# Mutating a nanobody against methionine–tRNA ligase

The target is methionine–tRNA ligase from Nitrososphaeria, possibly a single domain of it: MSKEVPFEEFSRLDIRIGKIVDAQQIAGSKKLIKLTIDIGGVMKTSVAGIGDNYKPDQLSSKLVAIVTNLKPRKVFGIESEVMILAALDGPNVSILQPDKQVSAGSKVT

The starting binder is a nanobody, numbered sequentially along its chain: QVQLVESGGGLVQVGGSLRLSCVVSGSGFLFSVIGWYRQAPGKRREMVADIDPMGVADYAGSVKGRFTISRDNAKKTSYLQMNNVKPEDTGVYYCRLELFDSYWGQGTQVTVSS

Here is the predicted structure of the unmutated complex.
């Protein structure tokens, strides 16, 4: 069990809803998908390890929760600028989506 | 407070294998990128491998195919499996935890001998 986290630490994360506008499988990897995500008019790249559970054509236009303010990281030569949030349940990986339709860029709290 | 402790370093022959461990205490492990870096005498500290919370790993070109990074979230531990080591792999290996700030371990020496 993880230790309790003060609210101030949680509130340092910038979590938003993004809209996946493009998804491409990364050459040389079965698991990595390059996502282009609209965050209310700003496009950001995410490299996500969801290819065992998603094909690229299933992802276009989906909304997803993302963390926008982690330091960018290179993966397979691609700068990954944001991290998508997903539920991990053994071999099952499920991206987190809003229950009701909201705009890209909407803040998550 | 966050503390990182590396272990598993030592003397290894060219072509041999070592497994390094980094145990993290404190908060932050589950949401952090965990990285392994190395520094040879007179050189800058360089990235070797890192792995994000989802298990997505990346490698420096010089170690790709020979080294494997992993993480065990239940044990708050990252491993660096070093195979087919070369003299160029000699150095002090540091574990890094990255979320908002960077935290570093004290390092563990790896020496590759012929």
């Amino acid at each position: 069990m993880s230790k309790e986290v003060p609210f101030e630490e949680f509130s340092r994360l910038d979590i938003r809803i993004g809209k996946i506008v493009d998804a491409q499988q990364i050459a040389g990897s079965k698991k990595l998908i390059k996502l282009t995500i609209d965050i209310g008019g700003v496009m950001k790249t995410s490299v996500a390890g969801i290819g065992d559970n998603y094909k690229p054509d299933q992802l276009s236009s989906k909304l997803v929760a993302i963390v926008t303010n982690l330091k960018p990281r290179k993966v397979f030569g691609i700068e990954s600028e944001v991290m998508i949030l997903a539920a991990l349940d053994g071999p099952n990986v499920s991206i987190l989506q809003p229950d009701k339709q909201v705009s890209a860029g909407s803040k998550v709290t | 407070q966050v503390q990182l402790v590396e272990s598993g370093g030592g003397l290894v022959q060219v072509g041999g294998s070592l497994r390094l461990s980094c145990v993290v205490s404190g908060s932050g492990f589950l949401f952090s990128v965990i990285g392994w870096y190395r520094q040879a005498p007179g050189k800058r500290r360089e990235m070797v491998a890192d792995i994000d919370p989802m298990g997505v790993a990346d490698y420096a070109g010089s170690v790709k195919g020979r080294f494997t990074i992993s993480r065990d979230n239940a044990k708050k531990t990252s491993y660096l499996q070093m195979n087919n080591v070369k003299p160029e792999d000699t150095g002090v290996y540091y574990c890094r935890l990255e979320l908002f700030d960077s935290y570093w371990g004290q390092g563990t020496q790896v020496t590759v001998s012929s």

All structures and effects on binding described here come from computation, not from experiment.

## 1. V56D

The V56D mutant is predicted to bind less strongly than the starting design. In the binder's CDR2 loop, V56 rests against target L32 and V75, and its backbone hydrogen-bonds to target R73. With aspartate, the model cannot place the binder reliably, perhaps because a charged group suits those hydrophobic neighbors poorly. The starting sequence remains the working design.

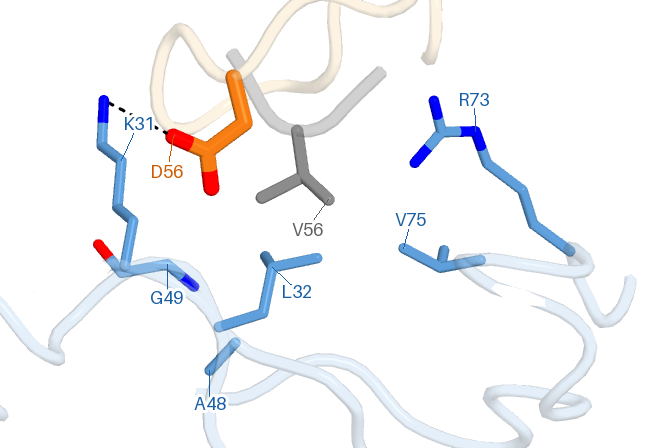
V56D near target L32, R73 and V75, with the old side chain in gray, the new one in orange and target residues in blue. These views use one predicted model apiece and draw its polar contacts as dashes; the text follows the consensus of the predictions, so the two can differ.

## 2. L30Q

Swapped into the working design, L30Q leaves predicted binding about the same. Binder L30, in CDR1, only grazes target S2, and glutamine finds no lasting partner, so there seems little to lose or gain. Elsewhere, binder M54 shifts from target L88 to G49. The mutation is not kept.

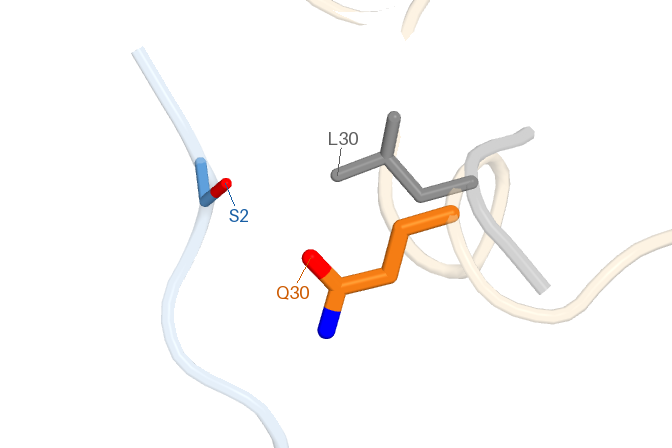
L30Q with target S2.

## 3. D58L

Within the binder, D58L makes little difference to predicted affinity. D58, in CDR2, lies against target K74 and V75 and hydrogen-bonds to the backbone of F76. Leucine gives up that bond and leans on target R73 and V75. Binder D50 also loses some contact with R73, while M54 moves from target L88 to I84. New hydrophobic contact may offset the losses, and D58 stays.

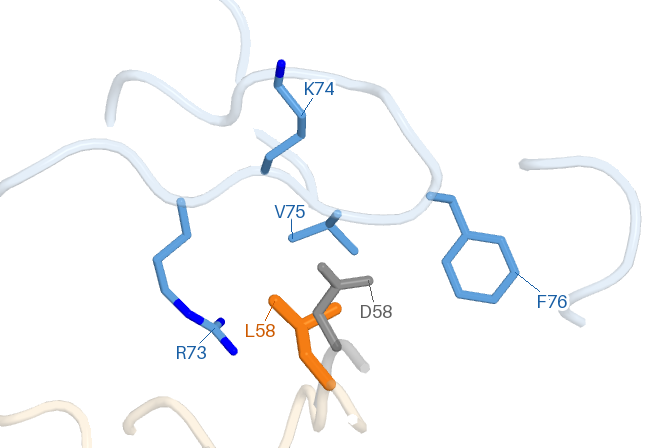
D58L beside target R73, K74, V75 and F76.

## 4. S27Y, F100L and S102T

After S27Y, F100L and S102T, the binder is predicted to hold the target more tightly than the working design does. In CDR1, S27 has no regular partner, whereas the larger tyrosine reaches target V5 and E9 and hydrogen-bonds to E9. In CDR3, L100 keeps the phenylalanine's contacts with target R12 and L13 and adds N69. T102 forms a hydrogen bond to target K71 that serine lacks.

Meanwhile, binder D58 loosens from target V75 and F76, and M54 trades target L88 for G49. This mutant cannot tell us which mutation matters most. All three enter the working design.

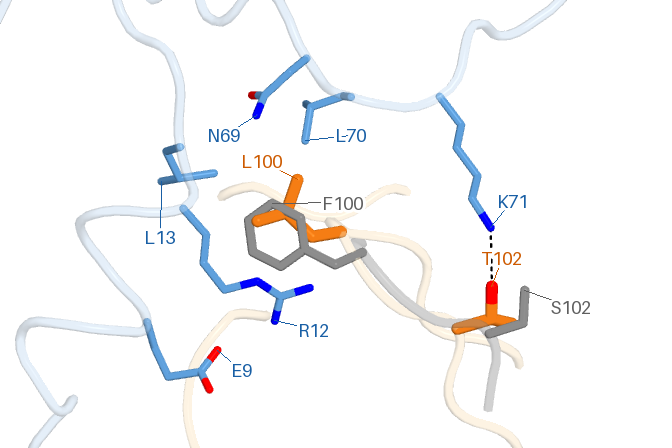
F100L and S102T among target E9, R12, L13, N69, L70 and K71.

## 5. Y27S, D58E and L100F

Modeling suggests that, with Y27S, D58E and L100F, the binder loses affinity. Two of these undo recent mutations, removing the tyrosine that meets target V5 and E9 and the leucine that reaches N69. The third lengthens a CDR2 side chain that only skims target R73 through F76. No dependable complex emerges, and the blame cannot be divided. None is kept.

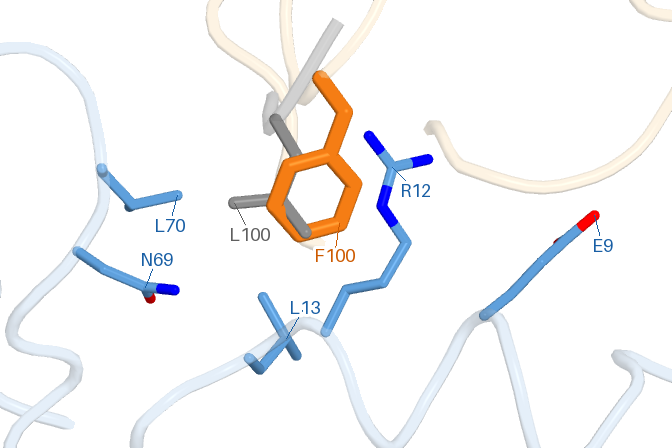
L100F near target R12, L13 and N69.

## 6. V33E and V56E

The mutant combining V33E and V56E is expected to bind far less strongly. Binder V33, in CDR1, touches target R73, while V56 sits against target L32. With both glutamates, the binder's position becomes uncertain.

An acid near an arginine can look attractive, but R73 already pairs with binder D50 and D52, so more negative charge may crowd the site. A charge beside L32 could also be costly, as with V56D. The two effects are not separated here, and both valines stay.

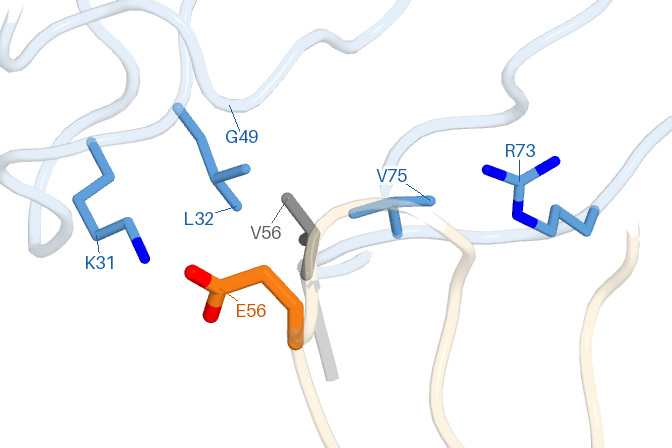
V56E near target K31, L32, R73 and V75.

## 7. F31M

Introduced into the working design, F31M is not expected to alter binding appreciably. The CDR1 phenylalanine brushes target M83 and L85, and methionine settles against M83. Both side chains are hydrophobic, which may be all this patch asks for. F31 stays.

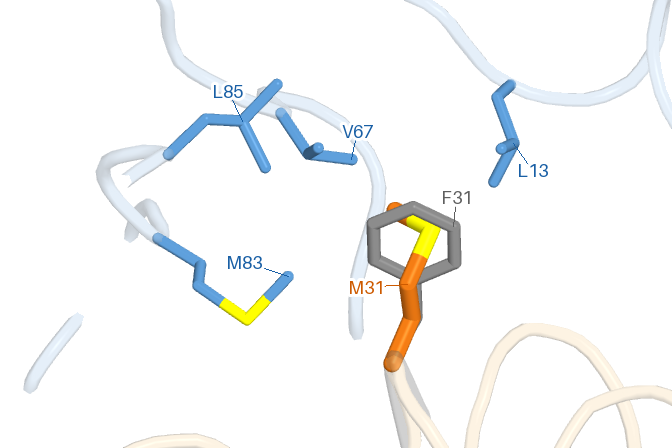
F31M among target L13, V67, M83 and L85.

## 8. L99N

Within CDR3, L99N leaves the binder's computed affinity roughly unchanged. Leucine lies against target L70, while the polar asparagine only lightly meets L70 and K71. Neighboring binder L100 picks up contact with L70, which may compensate. The working design keeps L99.

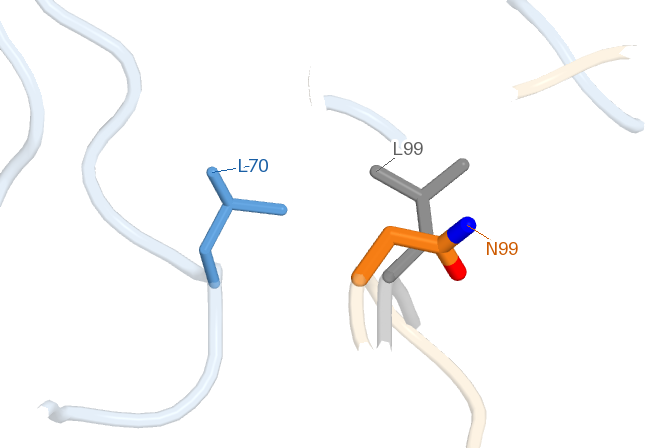
L99N beside target L70.

## 9. E98D

After E98D, the modeled binder holds on about as tightly as the working design. E98, in CDR3, lies along target K71 and forms a salt bridge with it. Aspartate keeps the charge but is one carbon shorter and hardly reaches the lysine. That salt bridge therefore seems to contribute little overall. The mutation is set aside.

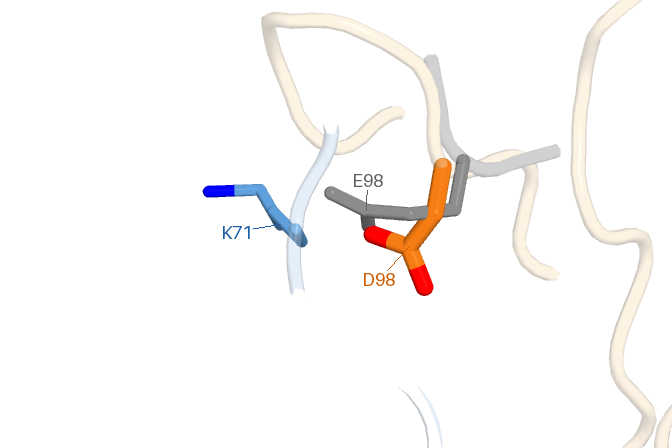
E98D beside target K71.

## 10. Y27G

Modeling suggests that Y27G costs the binder affinity. Glycine has no side chain to replace the tyrosine's contact with target V5 and E9 or its hydrogen bond to E9. Because only one position changes, this supports a contribution from Y27 itself, although glycine's extra flexibility could also matter. Y27 stays.

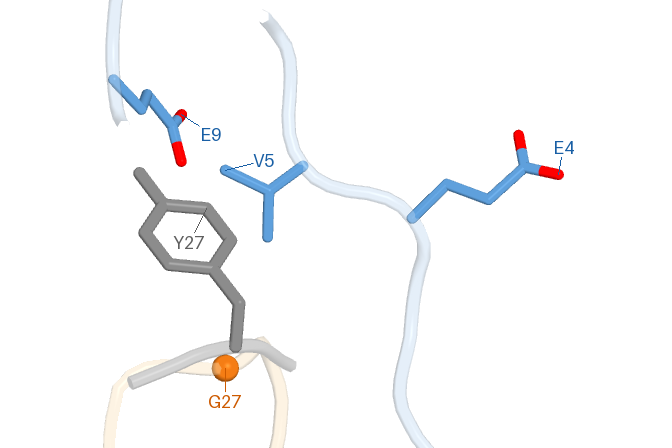
Y27G near target E4, V5 and E9.

## 11. D101S

The D101S mutant is predicted to bind less strongly. In CDR3, D101 forms a salt bridge with target R12 but also sits near the like-charged E9 on the same helix. Serine removes both the attraction and the repulsion, retaining only a faint contact with R12, and binder L100 loses target N69. The salt bridge appears to be worth more than the repulsion costs, so D101 stays.

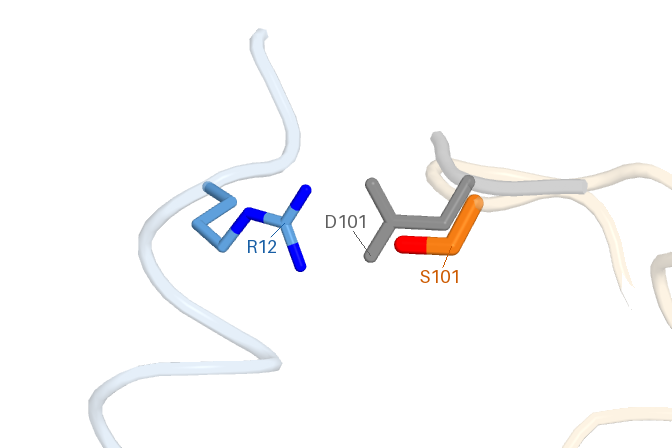
D101S beside target R12.

## 12. Y27E

Placed in the working design, Y27E is predicted to impair binding. The ring that lies against target V5 and E9 is gone, and the model finds no trustworthy arrangement of the complex. Repulsion from target E9 may contribute, but uncharged glycine also does worse, so the shared explanation is probably the missing tyrosine contacts. Y27 stays.

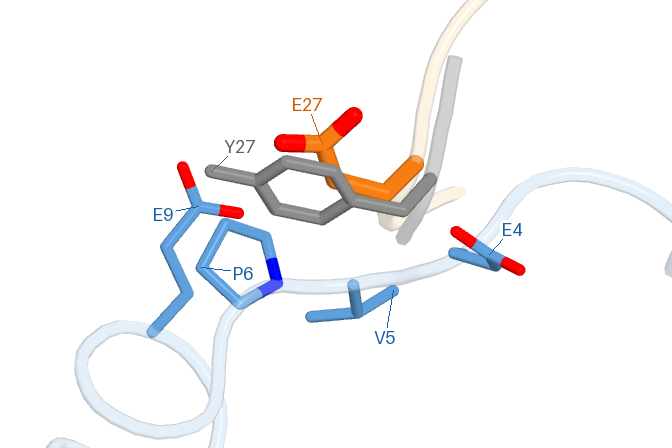
Y27E near target E4, V5, P6 and E9.

## 13. D50S

Within the binder, D50S lowers predicted affinity. This CDR2 aspartate makes a salt bridge with target R73, which neutral serine cannot reproduce, and the mutant has no well-defined binding position. D50 likely helps anchor the binder, with nearby D52 unable to make up for its absence. The aspartate is retained.

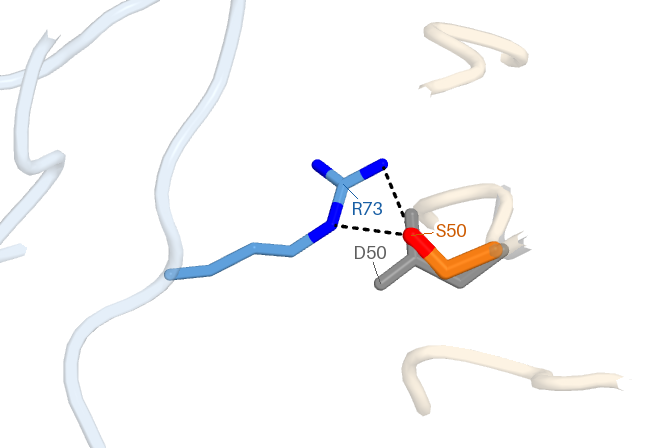
D50S beside target R73.

## 14. I51M

After I51M, the binder is expected to grip about as tightly as the working design. Although this CDR2 position lies between the two aspartates that engage target R73, isoleucine and methionine alike only graze the arginine. The swap leaves the contact much as it was, and I51 stays.

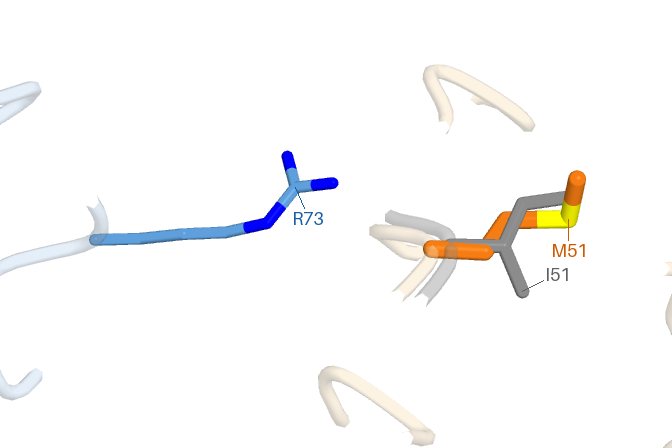
I51M near target R73.

## 15. E98D and L99N

Modeling suggests that, with E98D and L99N together, the binder gains affinity. D98 again gives up the salt bridge to target K71, and binder L100 again takes over contact with target L70. The new feature is a hydrogen bond between the backbones of binder N99 and target K71.

Each mutation alone makes little difference in this same background, so the benefit belongs to the pair. The two shorter side chains may let CDR3 settle where its backbone can engage the target. Both join the working design.

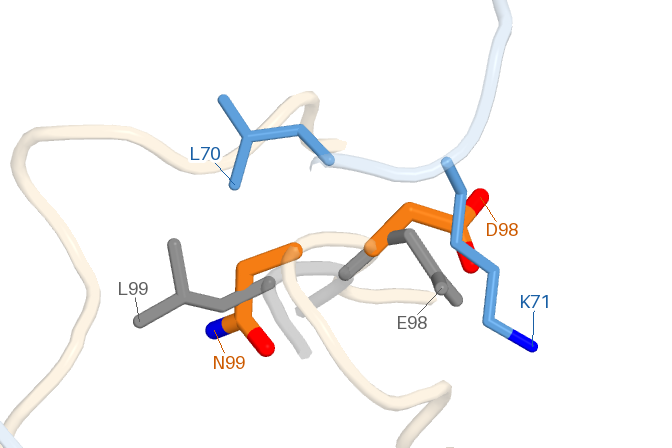
E98D and L99N beside target L70 and K71.

## 16. G28L

The G28L mutant is expected to bind more strongly. Glycine at this CDR1 position has no consistent partner, whereas leucine reaches target L13, and binder F31 now meets target V67. The added side chain plausibly extends a hydrophobic cluster around L13, which binder L100 already touches. L28 is carried forward.

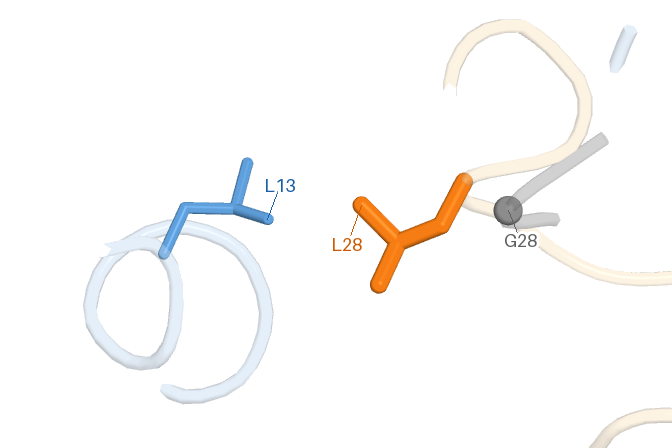
G28L beside target L13.

## 17. L30S

Swapped into the working design, L30S boosts predicted binding. Neither leucine nor serine maintains contact with the target here. Farther away, binder D58 regains its hydrogen bond to the backbone of target F76, while M54 loses target I84.

The local contacts do not explain the gain. A change in CDR1's shape is possible, but the earlier, neutral L30Q, made in a different background, cautions against assuming that any polar residue helps. S30 is kept.

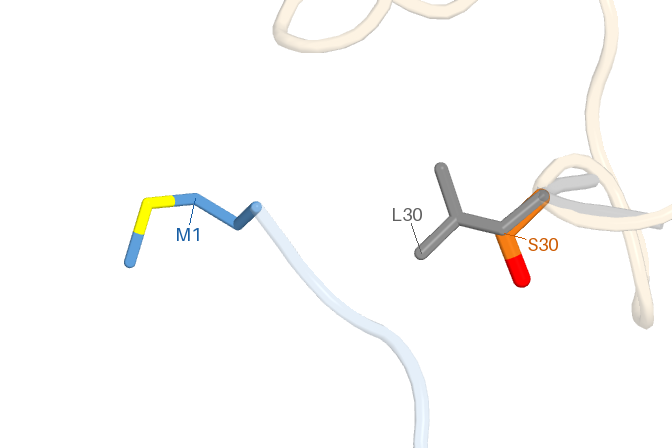
L30S with target M1.

## The final design

The best design overall carries S27Y, G28L, L30S, E98D, L99N, F100L and S102T: QVQLVESGGGLVQVGGSLRLSCVVSGYLFSFSVIGWYRQAPGKRREMVADIDPMGVADYAGSVKGRFTISRDNAKKTSYLQMNNVKPEDTGVYYCRLDNLDTYWGQGTQVTVSS

It is predicted to bind far better than the starting design, although confidence in its modeled interface is only moderate.

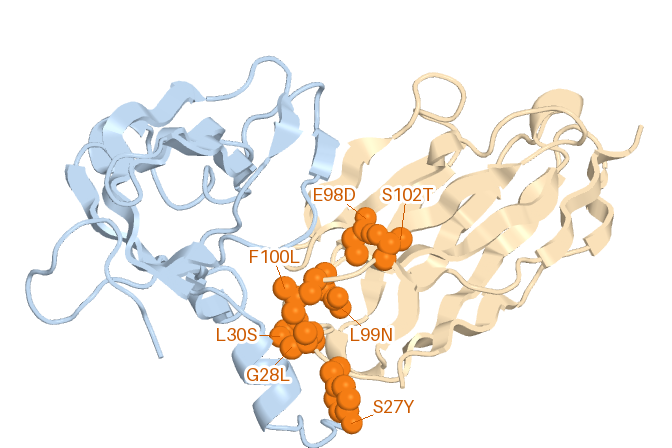
The final complex, with the target in pale blue, the binder in pale orange and side chains that differ from the start as orange spheres.

## What this target wants from a binder

The predictions favor acidic partners for two target arginines. Binder D50 and D52 pair with R73, and D101 pairs with R12. Serine at either 50 or 101 weakens predicted binding, while D52 is not tested.

They also favor bulky, largely hydrophobic side chains over the target's nonpolar patches. Binder Y27 covers target V5, P6 and E9, and L28 meets L13. Binder F31 lies against target L13, V67, L70 and L85, with methionine tolerated there in an earlier design. L100 spans target R12, L13, N69 and L70, though its advantage over phenylalanine is never isolated.

At target K71, the models prefer the short binder pair D98 and N99, with its backbone hydrogen bond, over the original salt bridge. Small, polar S30 is favored for unclear reasons. T102 has no demonstrated benefit of its own, and positions 51 and 58 each tolerate a hydrophobic substitution.

The predictions argue against replacing Y27 with glycine or an acid, removing the charge at 50 or 101, and putting an acid at 56, alone or together with one at 33. They favor keeping both valines, V33 against target R73 and V56 against target L32.